# Supplementary note: a four-helix minibinder on a TusA-family sulfurtransferase

## The starting design and how it sits

The starting design was a 69-residue minibinder made of four helices, docked onto a bacterial sulfurtransferase TusA family protein. Proteins of this family carry sulfur on a conserved cysteine. Every structure and every binding outcome described here was computed by a model; none was measured at the bench.

Target sequence: MDLTNINPEQLLNTCGLTCPMPLLKTKKFLKGMKEGQILEIHGNDPGSKNDIPAWGNKNGNEFLGMSDIDDGVTRYFIKKG

Starting binder sequence: MEEELFRRLAREFAREFHKNTDRFLKALDEDNPEEFFEEFFERLAERYGGEYREFARRQLKEIREFLRD

Structure prediction before any mutation:
């Protein structure tokens, strides 16, 4: 997945939180977004690397990809459906 | 809860949680995750006891408060 052309409308930082809170917060945040908008999520919870992609393609949403950055932080990108 | 202890409990939790990902995702789809977490954390607290029981209690409180909103 090529992330270089993604322009997220909003950012949700879940660093410092552990499963299941990163995904629960992601779900709630996406409910308030408009169809087609892209949410960038940051998290440093290892379990989220499985949870967020697995959930991100459900309920009409599209998981666009993820990438690791410094200090164990991962970025996730979900398009609201 | 001390940072080192929290990290260890979180890793153990994550390992057990991922054995139940399909159930968790199903609970989210049904908009009824509270029952899943109550059962899941109760089983973990029984299996690992002690320090994990406090971890589970705190996590359940946060989840319930979040879901109430």
């Amino acid at each position: 997945m090529d992330l270089t052309n993604i322009n997220p409308e909003q950012l949700l930082n879940t660093c410092g939180l552990t499963c299941p809170m990163p995904l629960l917060k992601t779900k709630k945040f996406l409910k308030g977004m408009k169809e087609g908008q892209i949410l960038e999520i940051h998290g440093n919870d290892p379990g989220s690397k499985n949870d967020i992609p697995a959930w991100g393609n459900k309920n009409g949403n599209e998981f666009l990809g993820m990438s690791d950055i410094d200090d164990g932080v991962t970025r996730y990108f979900i398009k609201k459906g | 809860m001390e940072e080192e202890l929290f990290r260890r409990l979180a890793r153990e939790f994550a390992r057990e949680f991922h054995k139940n990902t399909d159930r968790f995702l199903k609970a989210l789809d049904e908009d009824n995750p509270e029952e899943f977490f109550e059962e899941f954390f109760e089983r973990l607290a029984e299996r690992y006891g002690g320090e994990y029981r406090e971890f589970a209690r705190r996590q359940l409180k946060e989840i319930r408060e979040f879901l109430r909103d």

In the starting model, the binder covered a target surface made of the T18–P20 loop, the helix from M21 to K28, and a second patch running from D51 to N59. Binder F13 and F17 (helix 1) rested on target C19, with F13 also reaching P20, and H18 hydrogen-bonded to D51 and to the backbone of G47. From helix 2, F24 covered P20 and L23, L25 lay against A54, W55 and K58, and L28 met L23, K27 and W55. Binder D29 and D31 formed salt bridges with target K58 and K27. F37 (helix 3) sat on P20, while I63 and F66 (helix 4) covered the greasy and lysine-lined face of the M21–K28 helix.

## Helices 3 and 4 over P20 and L24

The first mutant carried F6S, F37W, I63D and F66W. I'd call this set a predicted loser for binding the target, and the starting design stayed the running best. F6 had made no steady contact with the target, but F37 had covered P20, I63 had covered P20 and L24, and F66 had spanned M21, L24, K25 and K28. With the replacements in place, the model settled on no reliable placement, so no new contacts can be read. A likely contributor was I63D, which put a charge where an oily side chain had met P20 and L24, but the four changes were never separated.

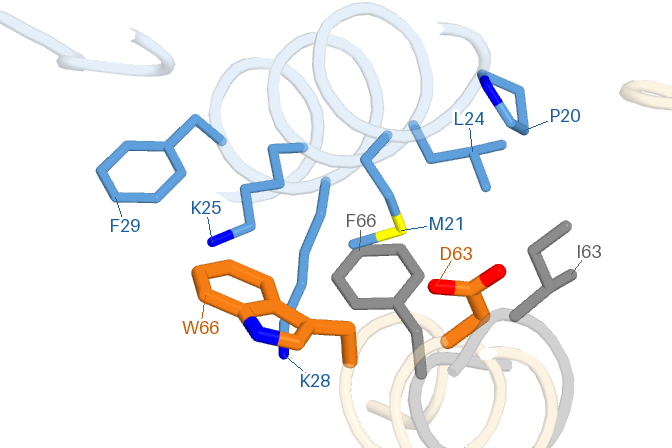
Close-up of F66W and I63D near target P20, M21, L24, K25 and K28, with the old side chains in gray, the new ones in orange and the target's residues in blue. Here and below, any dashes link polar atoms that lie close in one sampled model; the discussion ignores those that don't recur across predictions.

## Helix 2 against L23, D51 and W55

The next mutant combined L25Y and F66V. The way I see it, the pair was a predicted gain for binding, and both replacements were carried forward. L25 had rested on A54, W55 and K58; Y25 covered L23, D51, A54 and K58 and hydrogen-bonded to D51. V66 kept all four of the target neighbours that F66 had touched and added a backbone hydrogen bond to K28. The salt bridges from D29 and D31 disappeared, yet the prediction still improved. The larger aromatic side chain at position 25 probably helped, though the pair does not isolate it.

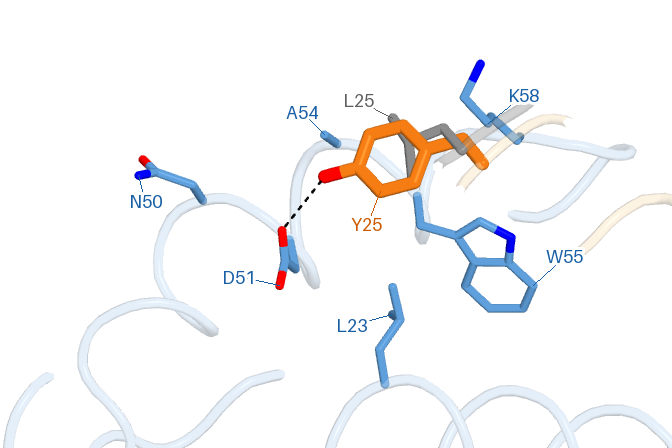
Close-up of L25Y beside target L23, N50, D51, A54, W55 and K58.

A10Q and K26R were then placed on the running best. The interaction made by this double variant was predicted to keep the strength of the running best, which was retained. A10 had rested on T18, whereas Q10 only grazed T18 and C19. Position 26 had no steady target contact before or after, so K26R, which also preserved the positive charge, probably mattered little. Elsewhere F17 gained P20, while A14 lost C19, H18 lost its packing against D51 and V66 lost M21.

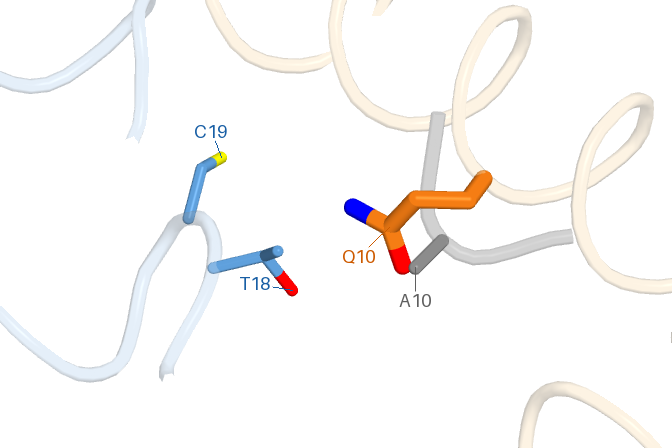
Close-up of A10Q near target T18 and C19.

The following mutant held F24Y and E62Q. I'd call the pair neutral for binding the target, as predicted, and neither replacement was kept. F24 had covered P20 and L23; Y24 covered those and also touched C19 and D51. Position 62 rested on M21 with either side chain. L28 lost its contact with W55. Tyrosine kept the aromatic ring of phenylalanine, which may be why so little changed.

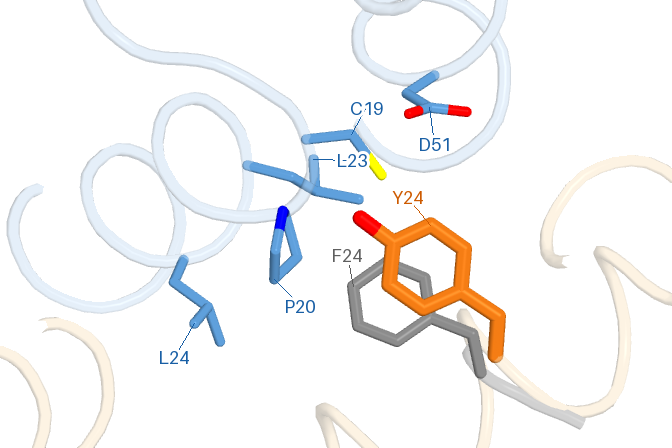
Close-up of F24Y near target C19, P20, L23, L24 and D51.

F24Y returned, this time with Y25F. The way I see it, this pair was a predicted non-event for binding, and the running best again stood. Y24 now touched only L23. F25 gave up the hydrogen bond to D51 but still covered L23, D51, A54 and K58, and it added W55. The aromatic ring at position 25 seems to have carried much of that residue's share, with the hydrogen bond less essential, although the change at position 24 clouds the comparison.

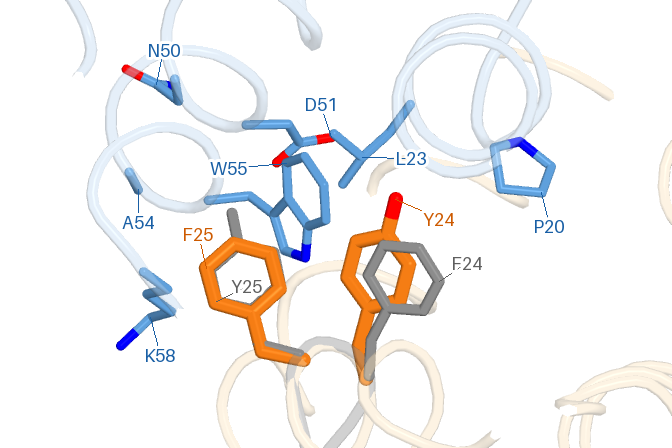
Close-up of Y25F and F24Y near target P20, L23, N50, D51, A54, W55 and K58.

D29S was modelled alone. The interaction made by the D29S variant was predicted to keep the strength of the running best, and D29 stayed. D29 had hydrogen-bonded to N59; S29 hydrogen-bonded to both W55 and N59. F37 lost its contact with L24. Serine is small but still polar, which plausibly let it take over the aspartate's hydrogen-bonding role.

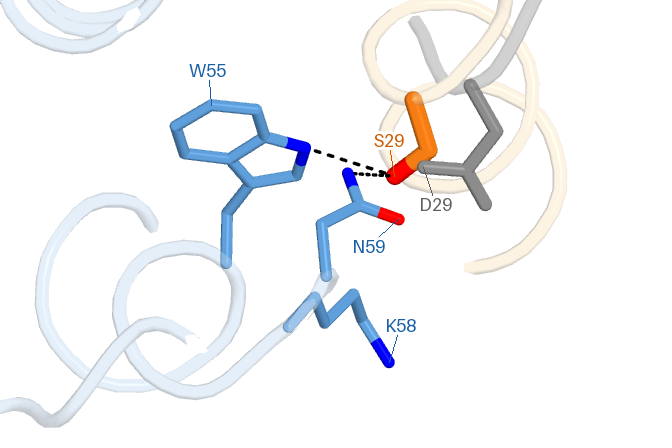
Close-up of D29S near target W55, K58 and N59.

## Helices 1, 3 and 4 around the T18–P20 loop

F13Q and D69T came next. I'd call this pair neutral for binding the target, as predicted, and it was not carried forward. F13 had lain against C19 and P20; the Q13 side chain instead hydrogen-bonded to the backbone of C19. At the tail, D69 had formed a salt bridge with K28, while T69 kept only a backbone hydrogen bond to it. Glutamine's polar group may have made up for some of the lost aromatic surface, but the pair does not show how much each position contributed.

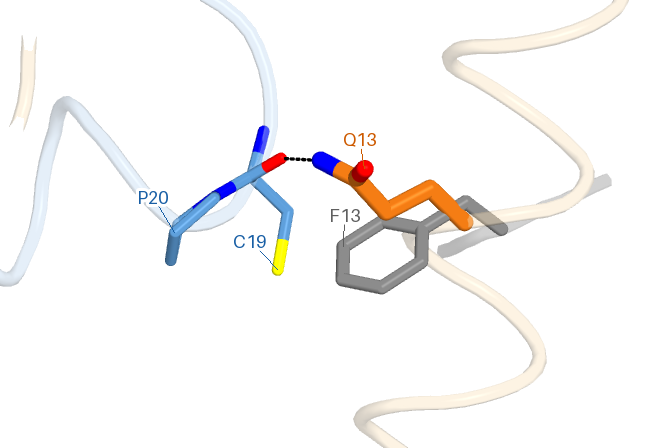
Close-up of F13Q near target C19 and P20.

A mutant with A10Q, F17L, F24Y and Q59R followed. The way I see it, the four together were a predicted gain for binding, and all became part of the running best. Q10 now rested on T18 and hydrogen-bonded to the backbone of C19. Q59 had only brushed the loop, whereas R59 hydrogen-bonded to T18 and to the backbone of C19. Y24 covered C19, P20 and L23, and L17 grazed C19 where F17 had rested on it. The long polar side chains at positions 10 and 59 probably suited this polar stretch of loop, but no single replacement can claim the gain.

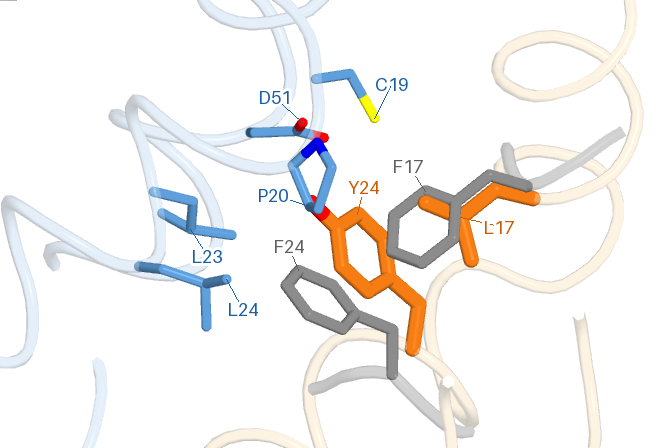
Close-up of F24Y and F17L near target C19, P20, L23, L24 and D51.

F37V was tested alone. The interaction made by the F37V variant was predicted to lose strength against the running best, so F37 was retained. F37 had covered P20 and L24; V37 held no steady contact with the target. Valine is smaller and lacks the aromatic ring, which probably left that surface uncovered. F13 and H18 also lost their contacts with C19.

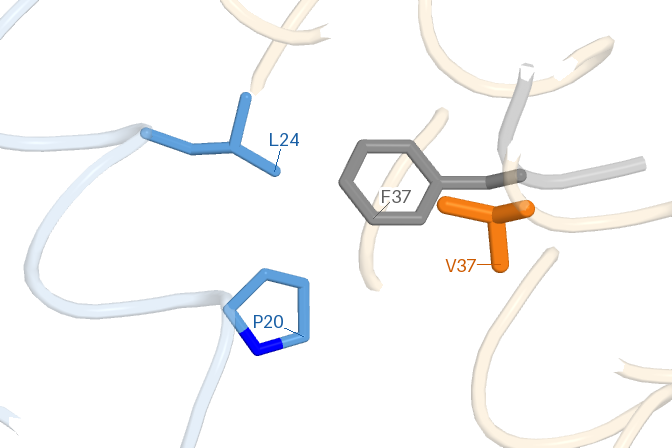
Close-up of F37V near target P20 and L24.

F13I and H18W were then combined. I'd call this pair a heavy loser for binding the target by prediction, and it was dropped. F13 had lain against C19 and P20, which I13 only skimmed. H18 had touched C19 and D51 and hydrogen-bonded to D51; W18 kept that hydrogen bond but shifted its packing to G47 and N50. Isoleucine's lack of a ring may have cost contact with the loop. Even so, several new contacts appeared elsewhere, and the list does not explain so large a drop.

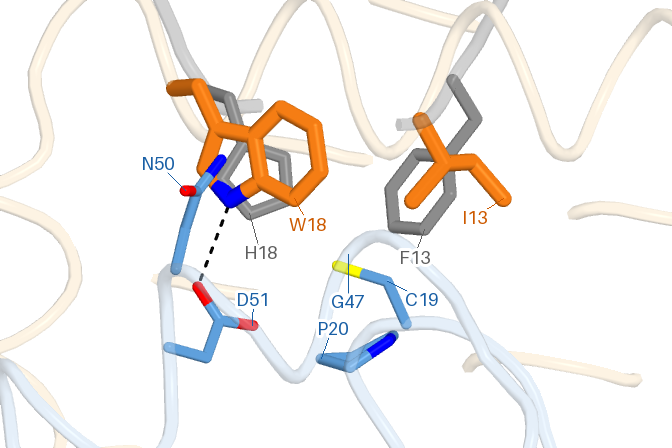
Close-up of H18W and F13I near target C19, P20, G47, N50 and D51.

The next mutant carried L17I, L28E, R59Y and E62Y. The way I see it, this set was a large predicted loss for binding, and none of it was kept. L28 had rested on L23 and L24, R59 had hydrogen-bonded to T18 and the backbone of C19, E62 had lain on M21, and L17 had only grazed C19. The model found no dependable placement for the mutant, so its contacts are unknown. L28E put a charge against two leucines, a plausible source of trouble, but the other three changes cannot be excluded.

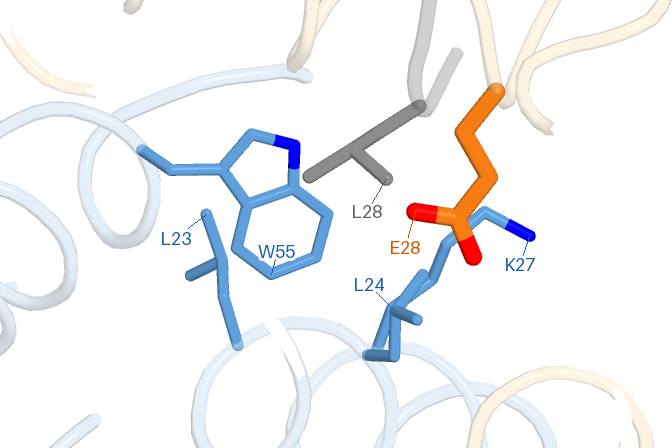
Close-up of L28E, laid onto the earlier design's pose, near target L23, L24, K27 and W55.

Q10N was a single replacement. The interaction made by the Q10N variant was predicted to keep the strength of the running best, and Q10 stayed. Q10 had rested on T18 and hydrogen-bonded to the backbone of C19; the shorter N10 only skimmed T18, and R59 lost its hydrogen bond to T18. The contacts suggest a cost that the prediction did not show, and they do not explain why.

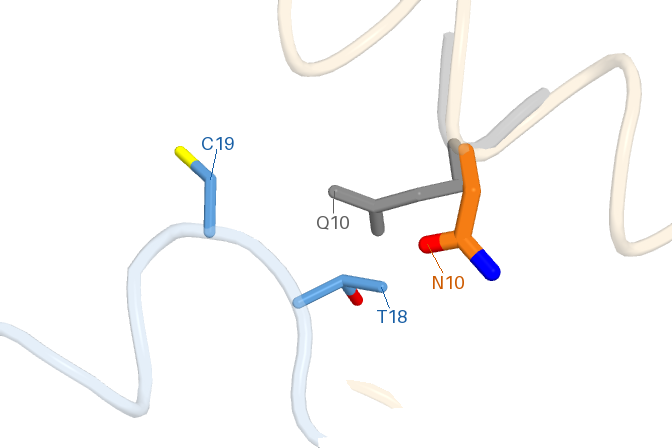
Close-up of Q10N near target T18 and C19.

F37H and R59E were paired. I'd call the pair a predicted loser for binding the target, and the running best was unchanged. F37 had covered P20 and L24, and H37 held neither steadily. R59 had hydrogen-bonded to T18 and the backbone of C19, while E59 merely brushed C19, P20 and M21. Q10 lost its contacts with the loop as well. Histidine is more polar than phenylalanine and probably suited the P20–L24 surface less well, though R59E may have contributed.

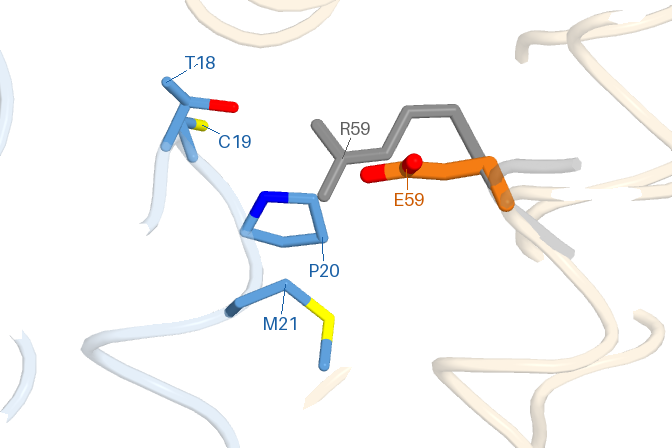
Close-up of R59E near target T18, C19, P20 and M21.

## The lysine edge and the D51–N59 side

D69E was modelled alone. The way I see it, D69E was a predicted non-event for binding, and D69 stayed. D69 had only brushed K28; E69 formed a salt bridge with K25 and a backbone hydrogen bond to K28. The negative charge was the same in both, which may be why the longer side chain changed little overall.

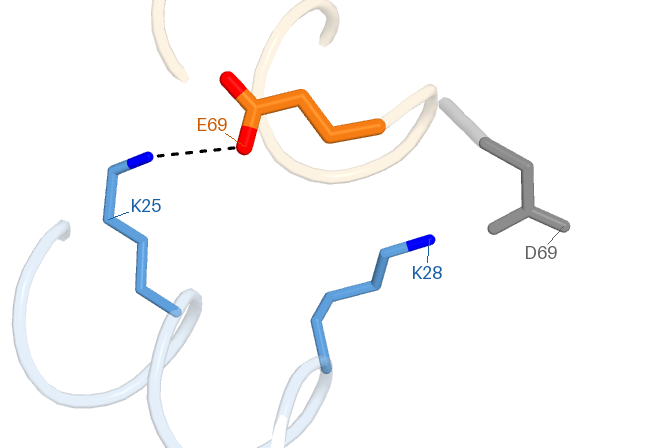
Close-up of D69E near target K25 and K28, with the old binder laid onto the new pose.

D29S was tried again, now on a running best that already held the changes at positions 10, 17, 24 and 59. The interaction made by the D29S variant was predicted to gain strength over the running best, and S29 was carried forward. Both D29 and S29 hydrogen-bonded to W55 and N59, so the residue's own contacts do not explain the gain. New backbone hydrogen bonds ran from Y25 to W55 and from L28 and E30 to K27. The same replacement had made no clear difference earlier, so its benefit may depend on the surrounding sequence.

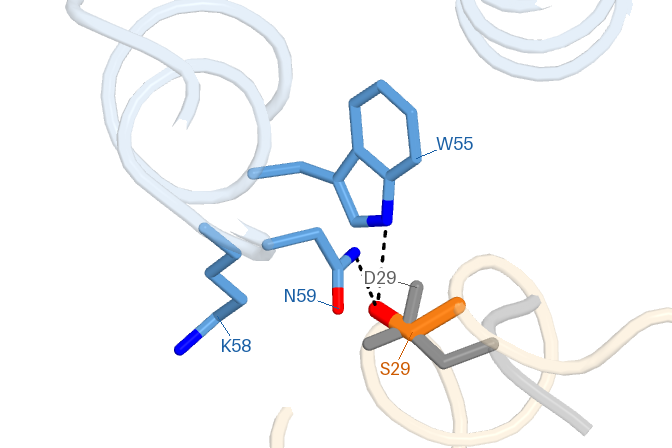
Close-up of D29S near target W55, K58 and N59.

E30K and F37Y came together. I'd call this pair a predicted loser for binding the target, and both were rejected. E30 had made a backbone hydrogen bond to K27; the backbone of K30 bonded to N59 instead. Y37 still covered P20 and L24 and added L23, so lost packing at position 37 does not explain the result. E30K brought a positive charge to a lysine-rich edge, a possible cause that the pair leaves unproven.

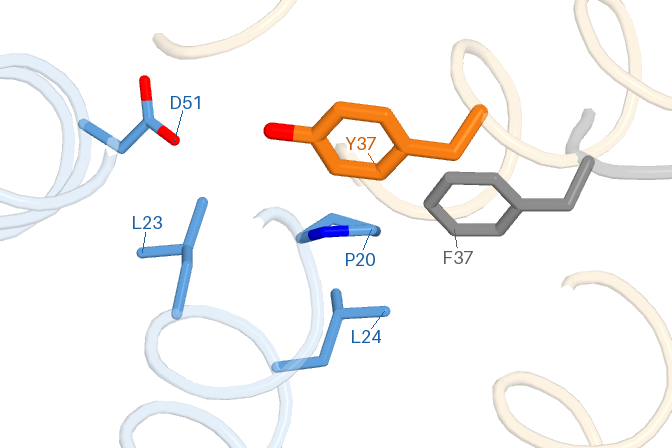
Close-up of F37Y near target P20, L23, L24 and D51.

L28V and D69Q formed the next mutant. The way I see it, the pair was a predicted gain for binding, and both were carried forward. L28 had covered L23, L24 and W55 and made a backbone hydrogen bond to K27; V28 lost that bond but covered the same three residues plus K27. Q69 kept the backbone hydrogen bond to K28 and also rested on it. Valine is smaller but still hydrophobic, which probably let it hold the greasy patch. The separate shares are unknown.

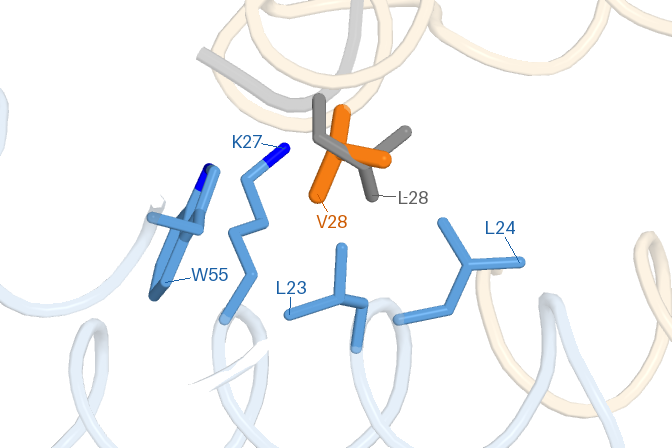
Close-up of L28V near target L23, L24, K27 and W55.

H18R and N32R were then placed on that design. The interaction made by this double variant was predicted to keep the strength of the running best, which was not replaced. H18 had touched C19 and hydrogen-bonded to D51; R18 only skimmed G47 and N50. Position 32 met nothing on the target in either form. D31 gained salt bridges with K27 and K31, and these opposite-charge pairs may have offset the loss around D51.

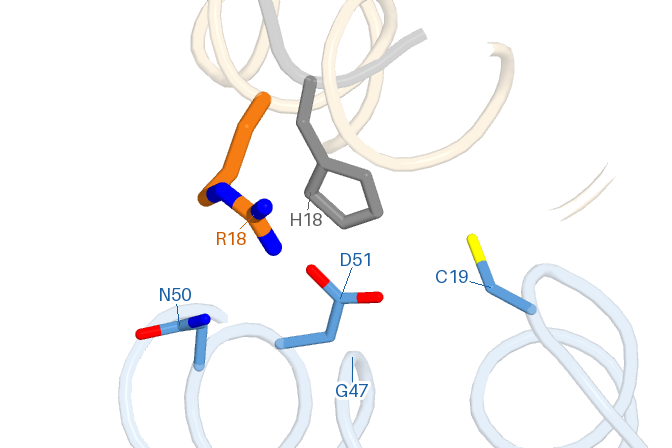
Close-up of H18R near target C19, G47, N50 and D51.

## The assembled interface

The overall best was the design that took in L28V and D69Q. Relative to the start it also held A10Q, F17L, F24Y, L25Y, D29S, Q59R and F66V, and its predicted improvement over the starting design was large.

Best binder sequence: MEEELFRRLQREFARELHKNTDRYYKAVSEDNPEEFFEEFFERLAERYGGEYREFARRRLKEIREVLRQ

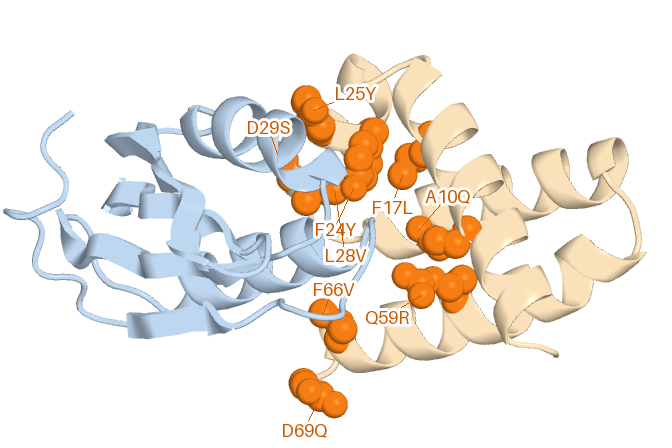
The whole final complex, with the target in pale blue, the binder in pale orange and the side chains that differ from the start as orange spheres.

## What this target wants from a binder

The predictions favor an aromatic anchor over P20 and L24. F37 filled that role, and every mutant that replaced it, with tryptophan, valine, histidine or tyrosine, was predicted to be weaker. Only valine was tested alone, so the case against the other three is less certain. I63 covered the same area, and a hydrophobic side chain looks safer there than aspartate, which appeared only in a failed group.

On helix 2, position 24 accepted phenylalanine or tyrosine, and position 25 favored an aromatic ring over L23, A54 and K58. Position 28 favored a compact hydrophobic residue, with glutamate best avoided. Serine suited position 29, clearly so only in the later sequence context.

Around the T18–C19 loop, the predictions favor polar reach: glutamine at position 10, where asparagine was tolerated, and arginine at position 59, where glutamate and tyrosine appeared only in weaker mutants. F13 was a sound choice; glutamine was tolerated there, while isoleucine came with a sharp loss. H18 served D51 well. Arginine was tolerated in its place, but tryptophan belonged to that same sharply weaker pair.

Along the lysine edge, valine at position 66 and a polar residue at position 69 fitted the best predictions. Adding positive charge there, as with lysine at position 30, is a risk to avoid, though that warning rests on a paired change.